The target is a tRNA-specific adenosine deaminase from the Terrabacteria group.

Target sequence: MPGKRENVISWDEFFMRAAVAASLRSKDPNTQVGACIADTNNRILSVGYNGTPSALNDDDFPWGTADDPLHDKHNYVIHAEANAILNYRGSLKDMAGATVYVTLFPCHECAKTLVQAGIGEVVYLDDKYCGTEDNLISKNILDRCGITYRQVQLGD

Starting minibinder sequence: SERRQRRLRRRLLRLLEEYNEAVKEGAREGPARTAAVLEAFYRRRLETMSPEEAIEEIERALRGAIEHYEDDPEYTRHTREFLRRLRELLQ

In silico complex, binder last:
């Protein structure tokens, strides 16, 4: 007697793969990040990727890095987590206790935003800036605000 | 044992303090702030984390930080020394 299909992916894999898919829309030449917000009932609330504000023409500005702050992409790019929150068209209260799946560990600015959105958990794929000042500040914000975080791996 | 854990925790915290002081004296402002933040972070984290787990996390974090600050030889030198002393704590 056949049972249920045994190679069904986990919820963690499903939501992280959704975050990865979102990252494929990023125009950032160096770092493409995606995020997926899942509620406590395993429904996707929103996805996002890092990019400039939607009203900004980004065909040839500001994807460089430079000493001139007016041409440094870091001053214009909105992070995937923030965009995932802003893309959601429902009430922010729907995010209470939700899980953010993100392809790169949040910066400290996004950690603050996740706190204010009521996020309860961060699941990340890559922690490539582990040990930097920003990374440690970000983790301290999450720790002090009671937001858990854990890394997952994606298989073949 | 609990007594061994408390002793290891105390040794780790002392080593973190010494590391931070050494980096602060020799390295540029960015790396020095990173070392100070690292000490403060793990001082708190050790309230709920075993010292063995903390050492593993610190070693992984400092590999990333060395790559990030590779243009600061004082930071790199003190950080490699600190990593060596961390491994000795577990032996």
């Amino acid at each position: 007697m056949p049972g249920k299909r045994e190679n069904v992916i986990s919820w963690d894999e499903f939501f992280m793969r959704a975050a990865v898919a979102a990252s494929l829309r990023s125009k950032d030449p160096n770092t493409q990040v995606g995020a997926c917000i899942a509620d406590t009932n395993n429904r996707i609330l929103s996805v996002g990727y890092n990019g400039t504000p939607s009203a900004l023409n980004d065909d040839d500005f500001p994807w460089g890095t430079a000493d001139d702050p007016l041409h440094d992409k870091h001053n214009y790019v909105i992070h995937a987590e923030a965009n995932a929150i802003l893309n959601y068209r429902g009430s922010l209260k729907d995010m209470a206790g939700a899980t953010v799946y993100v392809t790169l560990f949040p910066c400290h600015e996004c950690a603050k935003t996740l706190v204010q959105a009521g996020i309860g958990e961060v699941v990340y794929l890559d922690d490539k800036y582990c040990g930097t000042e920003d990374n440690l500040i970000s983790k301290n914000i999450l720790d002090r605000c009671g937001i858990t975080y854990r890394q997952v791996q994606l298989g073949d | 044992s609990e007594r061994r854990q408390r002793r290891l925790r105390r040794r780790l915290l002392r080593l973190l303090e010494e590391y931070n002081e050494a980096v602060k004296e020799g390295a540029r402002e960015g790396p020095a702030r990173t070392a100070a933040v690292l000490e403060a972070f793990y001082r708190r984290r050790l309230e709920t984390m075993s010292p063995e787990e903390a050492i593993e996390e610190i070693e992984r974090a400092l590999r990333g930080a060395i790559e990030h600050y590779e243009d600061d030889p004082e930071y790199t030198r003190h950080t490699r020394e600190f990593l060596r002393r961390l491994r000795e704590l577990l032996q």

Every structure and outcome here is a computed prediction, and none has been checked by experiment.

## Variant 1

Q: If we mutate the binder's leucine 38 to aspartate and histidine 68 to asparagine, does it beat our first baseline, the starting design?

A: Probably not; it is predicted to fall far short. In the baseline, Leu38 on helix 2 rests against target Leu136, and His68 on helix 3 against target Thr132. The variant cannot be placed reliably. A charge beside a hydrophobic leucine is a plausible cause, though either mutation could be responsible.

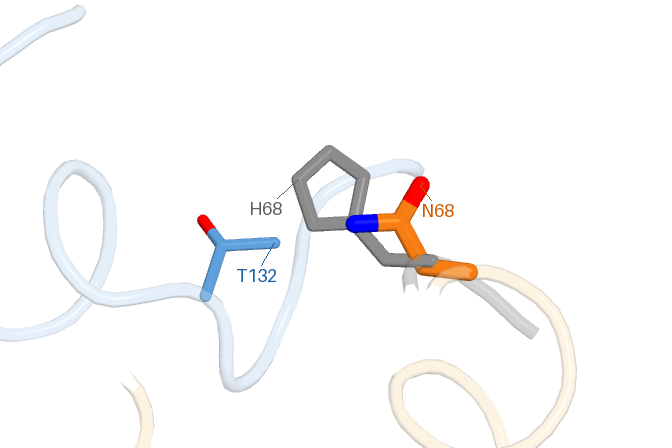
Histidine 68 to asparagine, overlaid on the baseline pose near target Thr132, with the old side chain gray, the new one orange and the target blue. Each close-up shows one of several predicted models, with close polar atoms joined by dashes; a bond that most other predictions lack is treated as absent in the text.

## Variant 2

Q: Are glutamate 17 to arginine and histidine 68 to tyrosine favourable for binding?

A: The pair is predicted to be about neutral, so the baseline stays. Position 17, on helix 1, makes no lasting target contact with either side chain. Tyr68 keeps the contact with target Thr132 and adds target Tyr129, suggesting that another aromatic ring fits here.

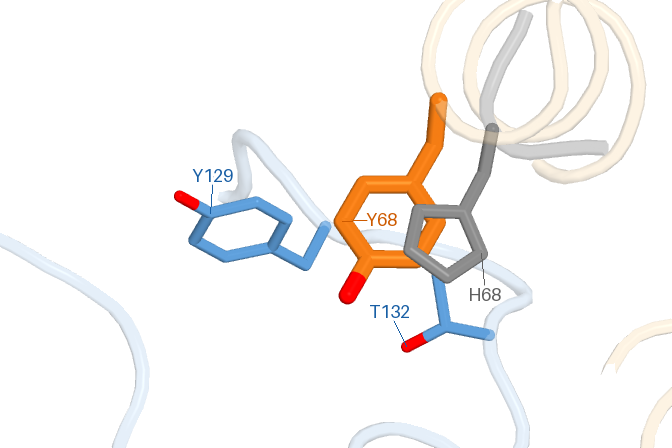
Histidine 68 to tyrosine, with target Tyr129 and Thr132.

## Variant 3

Q: How does the binder fare with arginine 60 to phenylalanine and alanine 61 to leucine?

A: Far worse, by prediction. On helix 3, Arg60 grazes target Cys130 and Ala61 sits against it. With the mutations, no dependable binding arrangement emerges. Leucine may be too bulky beside this target loop, but its effect is not isolated.

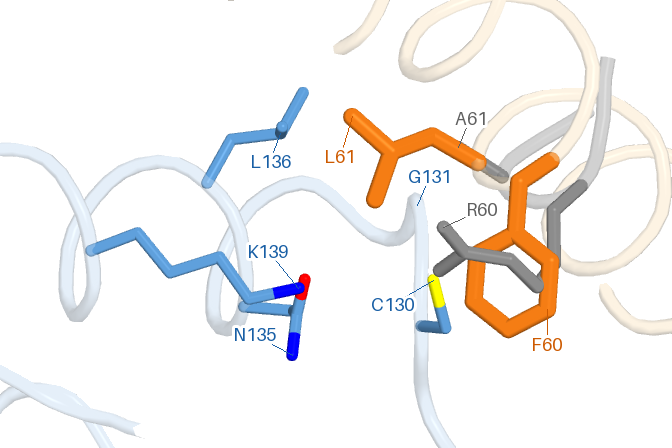
Alanine 61 to leucine and arginine 60 to phenylalanine, with target Cys130, Gly131, Asn135, Leu136 and Lys139.

## Variant 4

Q: With arginine 45 to tyrosine and alanine 61 to serine, does the binder hold on more tightly?

A: Seemingly not; its predicted grip loosens greatly. Arg45, on helix 2, forms a salt bridge with target Asp143 and a hydrogen bond to target Tyr149. Tyrosine cannot supply that charge, and serine adds polarity beside target Cys130. Either may matter, but the new contacts are uncertain.

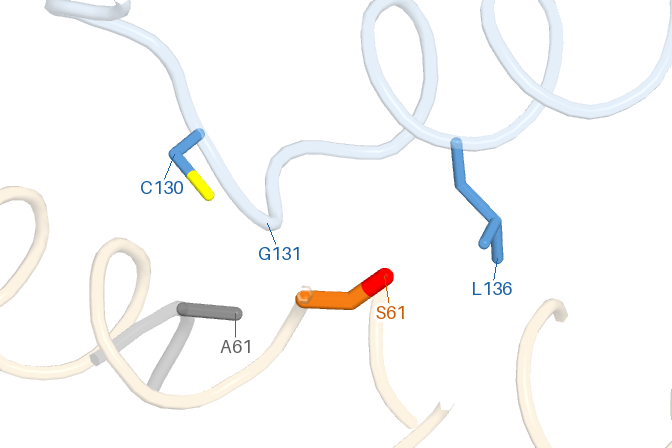
Alanine 61 to serine, with target Cys130, Gly131 and Leu136.

## Variant 5

Q: Would arginine 33 to histidine and phenylalanine 41 to aspartate hurt binding?

A: Yes, they are predicted to hurt badly. On helix 2, Arg33 makes a salt bridge with target Glu133, while Phe41 lies against target Leu136, Lys139 and Asn140. The variant finds no convincing position, perhaps because histidine is mostly uncharged and aspartate lacks a broad nonpolar face.

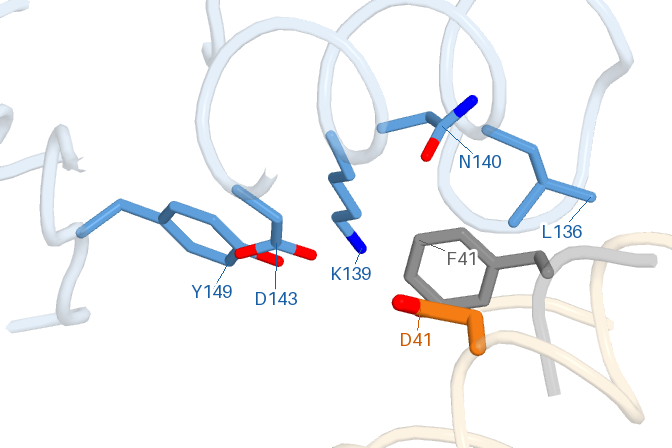
Phenylalanine 41 to aspartate, with target Leu136, Lys139, Asn140, Asp143 and Tyr149.

## Variant 6

Q: What should we expect from arginine 44 to lysine and alanine 65 to glutamate?

A: Binding is expected to be greatly impaired. Arg44 hydrogen-bonds to target Asn140 and pairs with target Asp143, despite the like charge of target Arg144 nearby. Ala65 brushes target Cys130 and Gly131. Glutamate might crowd that loop and lysine might miss arginine's partners, but the variant's placement is too doubtful to tell.

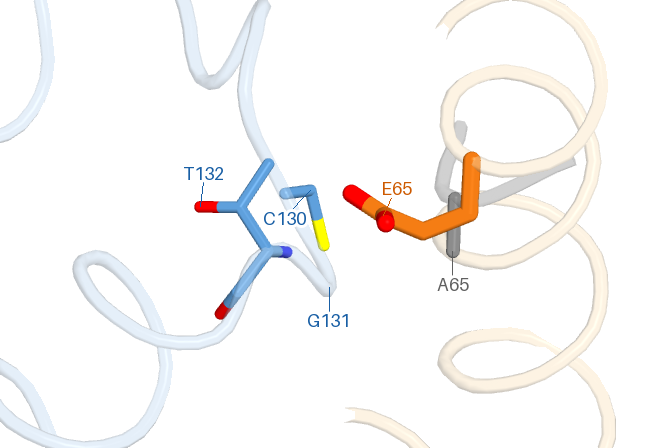
Alanine 65 to glutamate, with target Cys130, Gly131 and Thr132.

## Variant 7

Q: Would a binder built with glycine 30 to valine and valine 37 to threonine beat the baseline?

A: Probably not; the prediction puts it far behind, with no trustworthy fit. On helix 2, Gly30 has no regular target partner, while Val37 meets target Leu136. Threonine's hydroxyl may suit that leucine poorly, or valine at position 30 may strain the binder's backbone.

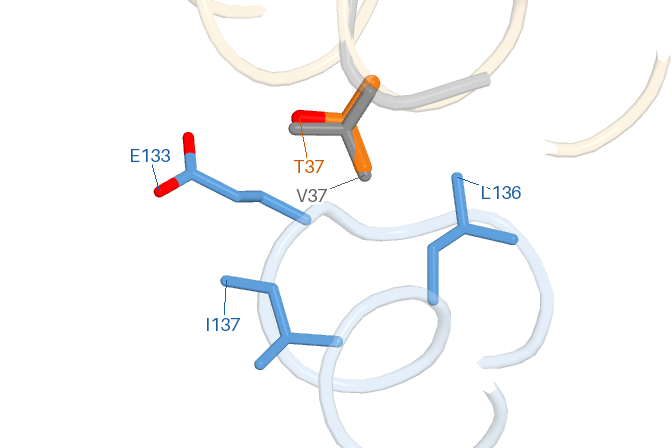
Valine 37 to threonine, with target Glu133, Leu136 and Ile137.

## Variant 8

Q: Is valine 37 to alanine, together with threonine 79 to serine, a favourable change?

A: Yes, it is predicted to be highly favourable, and this becomes the baseline. Ala37 only skims target Leu136, where valine packed against it, and binder Ala61 loses its packing against target Cys130. Position 79, on helix 4, has no consistent target contact before or after. These contacts do not explain the gain.

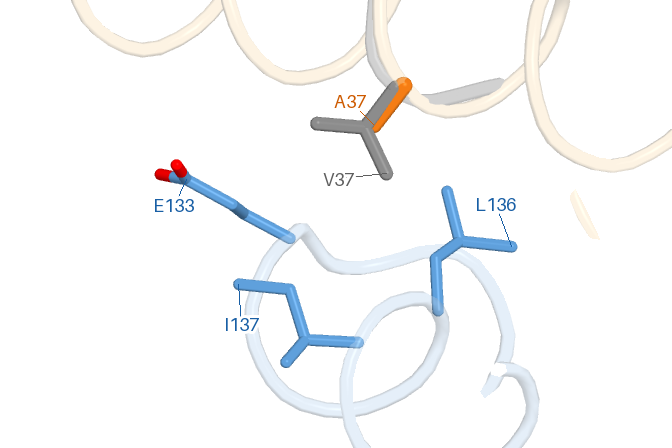
Valine 37 to alanine, with target Glu133, Leu136 and Ile137.

## Variant 9

Q: How do leucine 38 to lysine and arginine 60 to lysine fare against this new baseline?

A: They fare far worse in the prediction, which leaves the binder's position unresolved. Position 60 keeps its charge and had only a glancing contact with target Cys130. Suspicion therefore falls more on Lys38, which puts a charge where leucine met target Leu136.

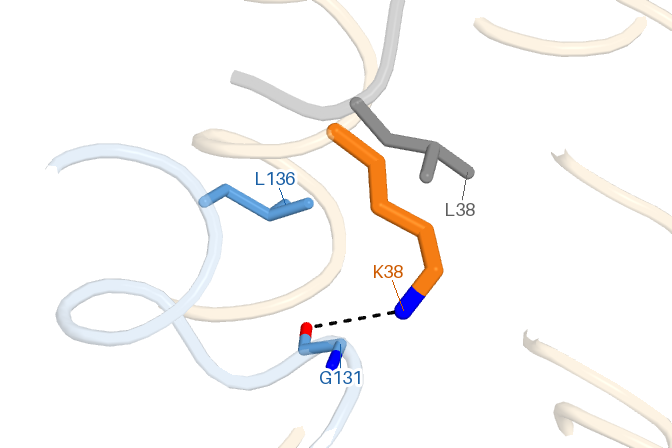
Leucine 38 to lysine, with target Gly131 and Leu136.

## Variant 10

Q: Do phenylalanine 41 to arginine and arginine 45 to lysine tighten the binder's hold?

A: Apparently not; the modelled hold is far weaker, and no clear complex forms. Lysine keeps the charge that Arg45 offers target Asp143, whereas Arg41 removes the ring lying against target Leu136, Lys139 and Asn140. Losing that ring seems the likelier cause.

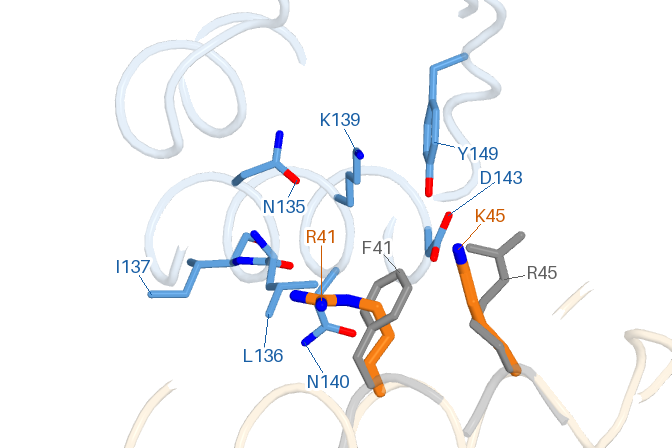
Phenylalanine 41 to arginine and arginine 45 to lysine, overlaid on the baseline pose, with target Asn135, Leu136, Ile137, Lys139, Asn140, Asp143 and Tyr149.

## Variant 11

Q: Would leucine 38 to methionine and phenylalanine 41 to tyrosine hurt how the binder sticks?

A: Yes, the predicted harm is large. Both original residues press against target Leu136, and their replacements leave no reliable binding mode. Methionine is still hydrophobic and tyrosine still aromatic, so this patch may demand a particular shape as well as suitable chemistry.

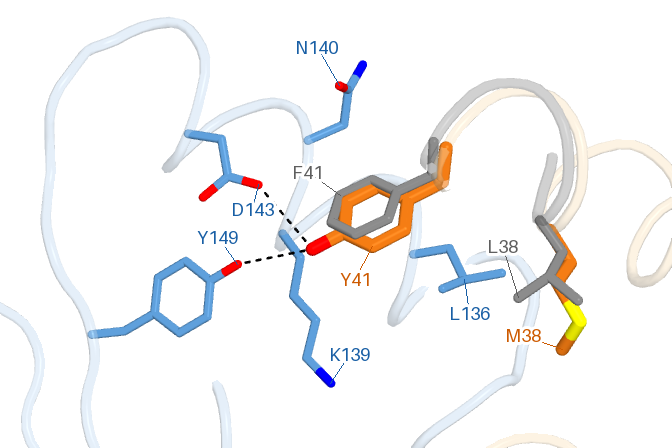
Phenylalanine 41 to tyrosine and leucine 38 to methionine, with target Leu136, Lys139, Asn140, Asp143 and Tyr149.

## Variant 12

Q: What is the expected outcome of leucine 38 to alanine and tyrosine 69 to glutamate?

A: Computed binding is much impaired. Ala38 hardly reaches target Leu136, and Glu69, in a binder loop, loses tyrosine's faint contact with target Glu133. Binder Arg45 gains packing against target Tyr149, but binder His68 loses its packing against target Thr132. Alanine is probably too short to replace leucine, and the glutamates may repel each other.

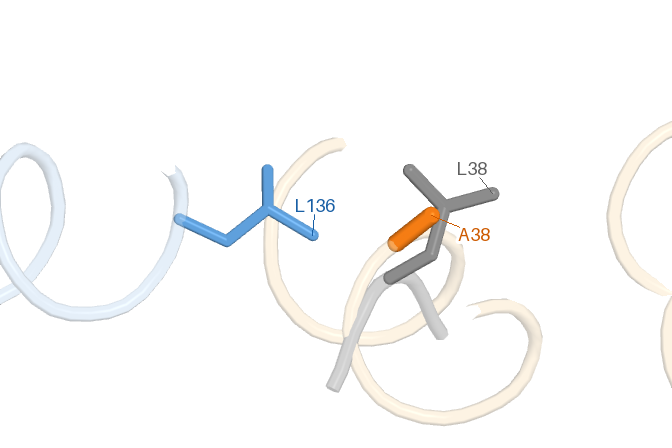
Leucine 38 to alanine, with target Leu136.

## Variant 13

Q: Suppose we mutate arginine 63 to glutamate and isoleucine 66 to methionine. Does that beat the baseline?

A: Most likely, yes; predicted binding improves, and both mutations join the baseline. Neither helix 3 position steadily touches the target, before or after. Elsewhere, binder Ala37 now settles against target Leu136, and binder Ala65 gains a backbone-to-backbone hydrogen bond with target Cys130. The benefit may be indirect, through a shift in how the helices sit.

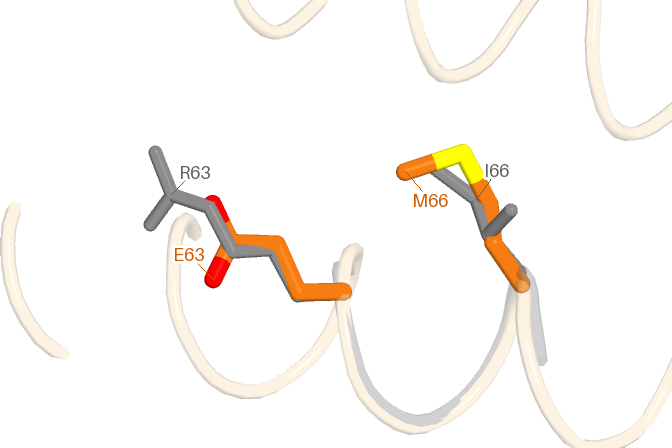
Arginine 63 to glutamate and isoleucine 66 to methionine, with no target residue close enough to draw.

## Variant 14

Q: Do threonine 34 to glutamine and histidine 68 to threonine favour binding?

A: No, they are predicted to be very unfavourable. Both original residues lean on target Thr132. Gln34 instead hydrogen-bonds to the backbone of target Gly131, and Thr68 keeps no stable contact. Binder Ala37 loses its packing against target Leu136, and binder Ala65 loses its bond to target Cys130 and its packing against Gly131. The new bond apparently cannot repay these losses.

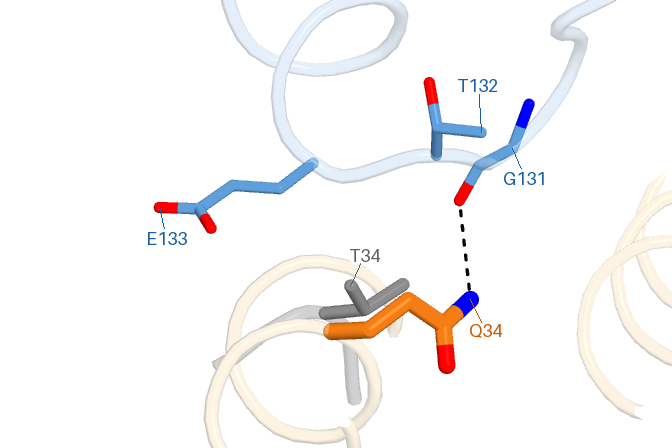
Threonine 34 to glutamine, with target Gly131, Thr132 and Glu133.

## Variant 15

Q: How does the binder fare with proline 31 to glycine and arginine 45 to lysine?

A: It is predicted to fare better, and becomes the baseline. Lys45 keeps the packing and salt bridge with target Asp143 but drops the hydrogen bond to target Tyr149. Position 31 has no persistent target contact either way. Glycine may relax helix 2, but the contacts do not account for the gain, and neither mutation can take sole credit.

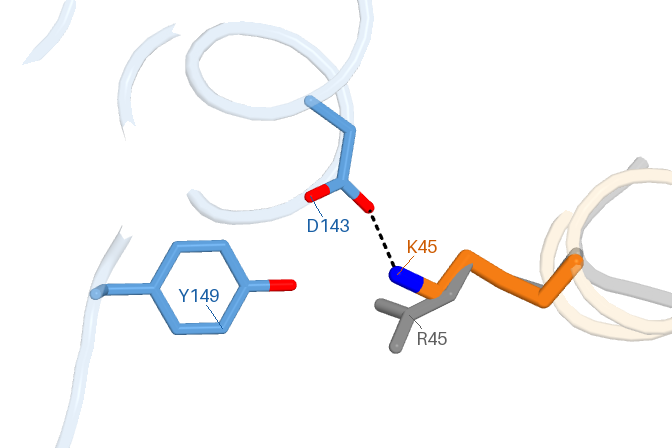
Arginine 45 to lysine, with target Asp143 and Tyr149.

## What the target wants

The best design is variant 15, which combines the mutations of variants 8, 13 and 15 and is predicted to bind far better than the start.

Final sequence: SERRQRRLRRRLLRLLEEYNEAVKEGAREGGARTAAALEAFYRRKLETMSPEEAIEEIERALEGAMEHYEDDPEYTRHSREFLRRLRELLQ

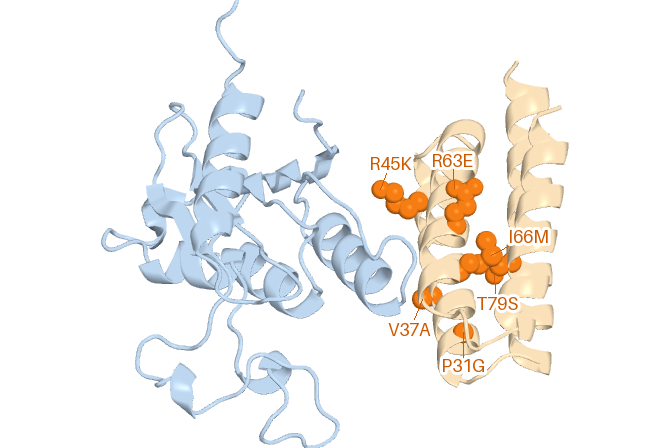
The final complex, with the target pale blue, the binder pale orange and side chains that differ from the start as orange spheres.

The predictions favour a nonpolar face on helix 2 around target Leu136, made of a small Ala37, Leu38 and the ring of Phe41. Positive charges flank it: Arg33 pairs with target Glu133, and lysine or arginine at position 45 pairs with target Asp143. Binder Arg44 ends up against target Arg144 without its original polar bonds, so those appear dispensable.

Along the target loop from Lys128 to Thr132, the favoured binder residues are Thr34, a small Ala65 whose backbone bonds to target Cys130, and a ring at position 68. In the final design, His68 lies against target Tyr129 and Thr132 and hydrogen-bonds to the backbone of target Lys128.

The predictions disfavour charged or even similar replacements at binder positions 38 and 41, loss of positive charge at 33 or 45, larger residues at 34, 61 or 65, and small polar residues at 68. Because the mutations all come in pairs, each of these preferences is an inference. Positions outside the interface also deserve attention, since every predicted improvement includes at least one.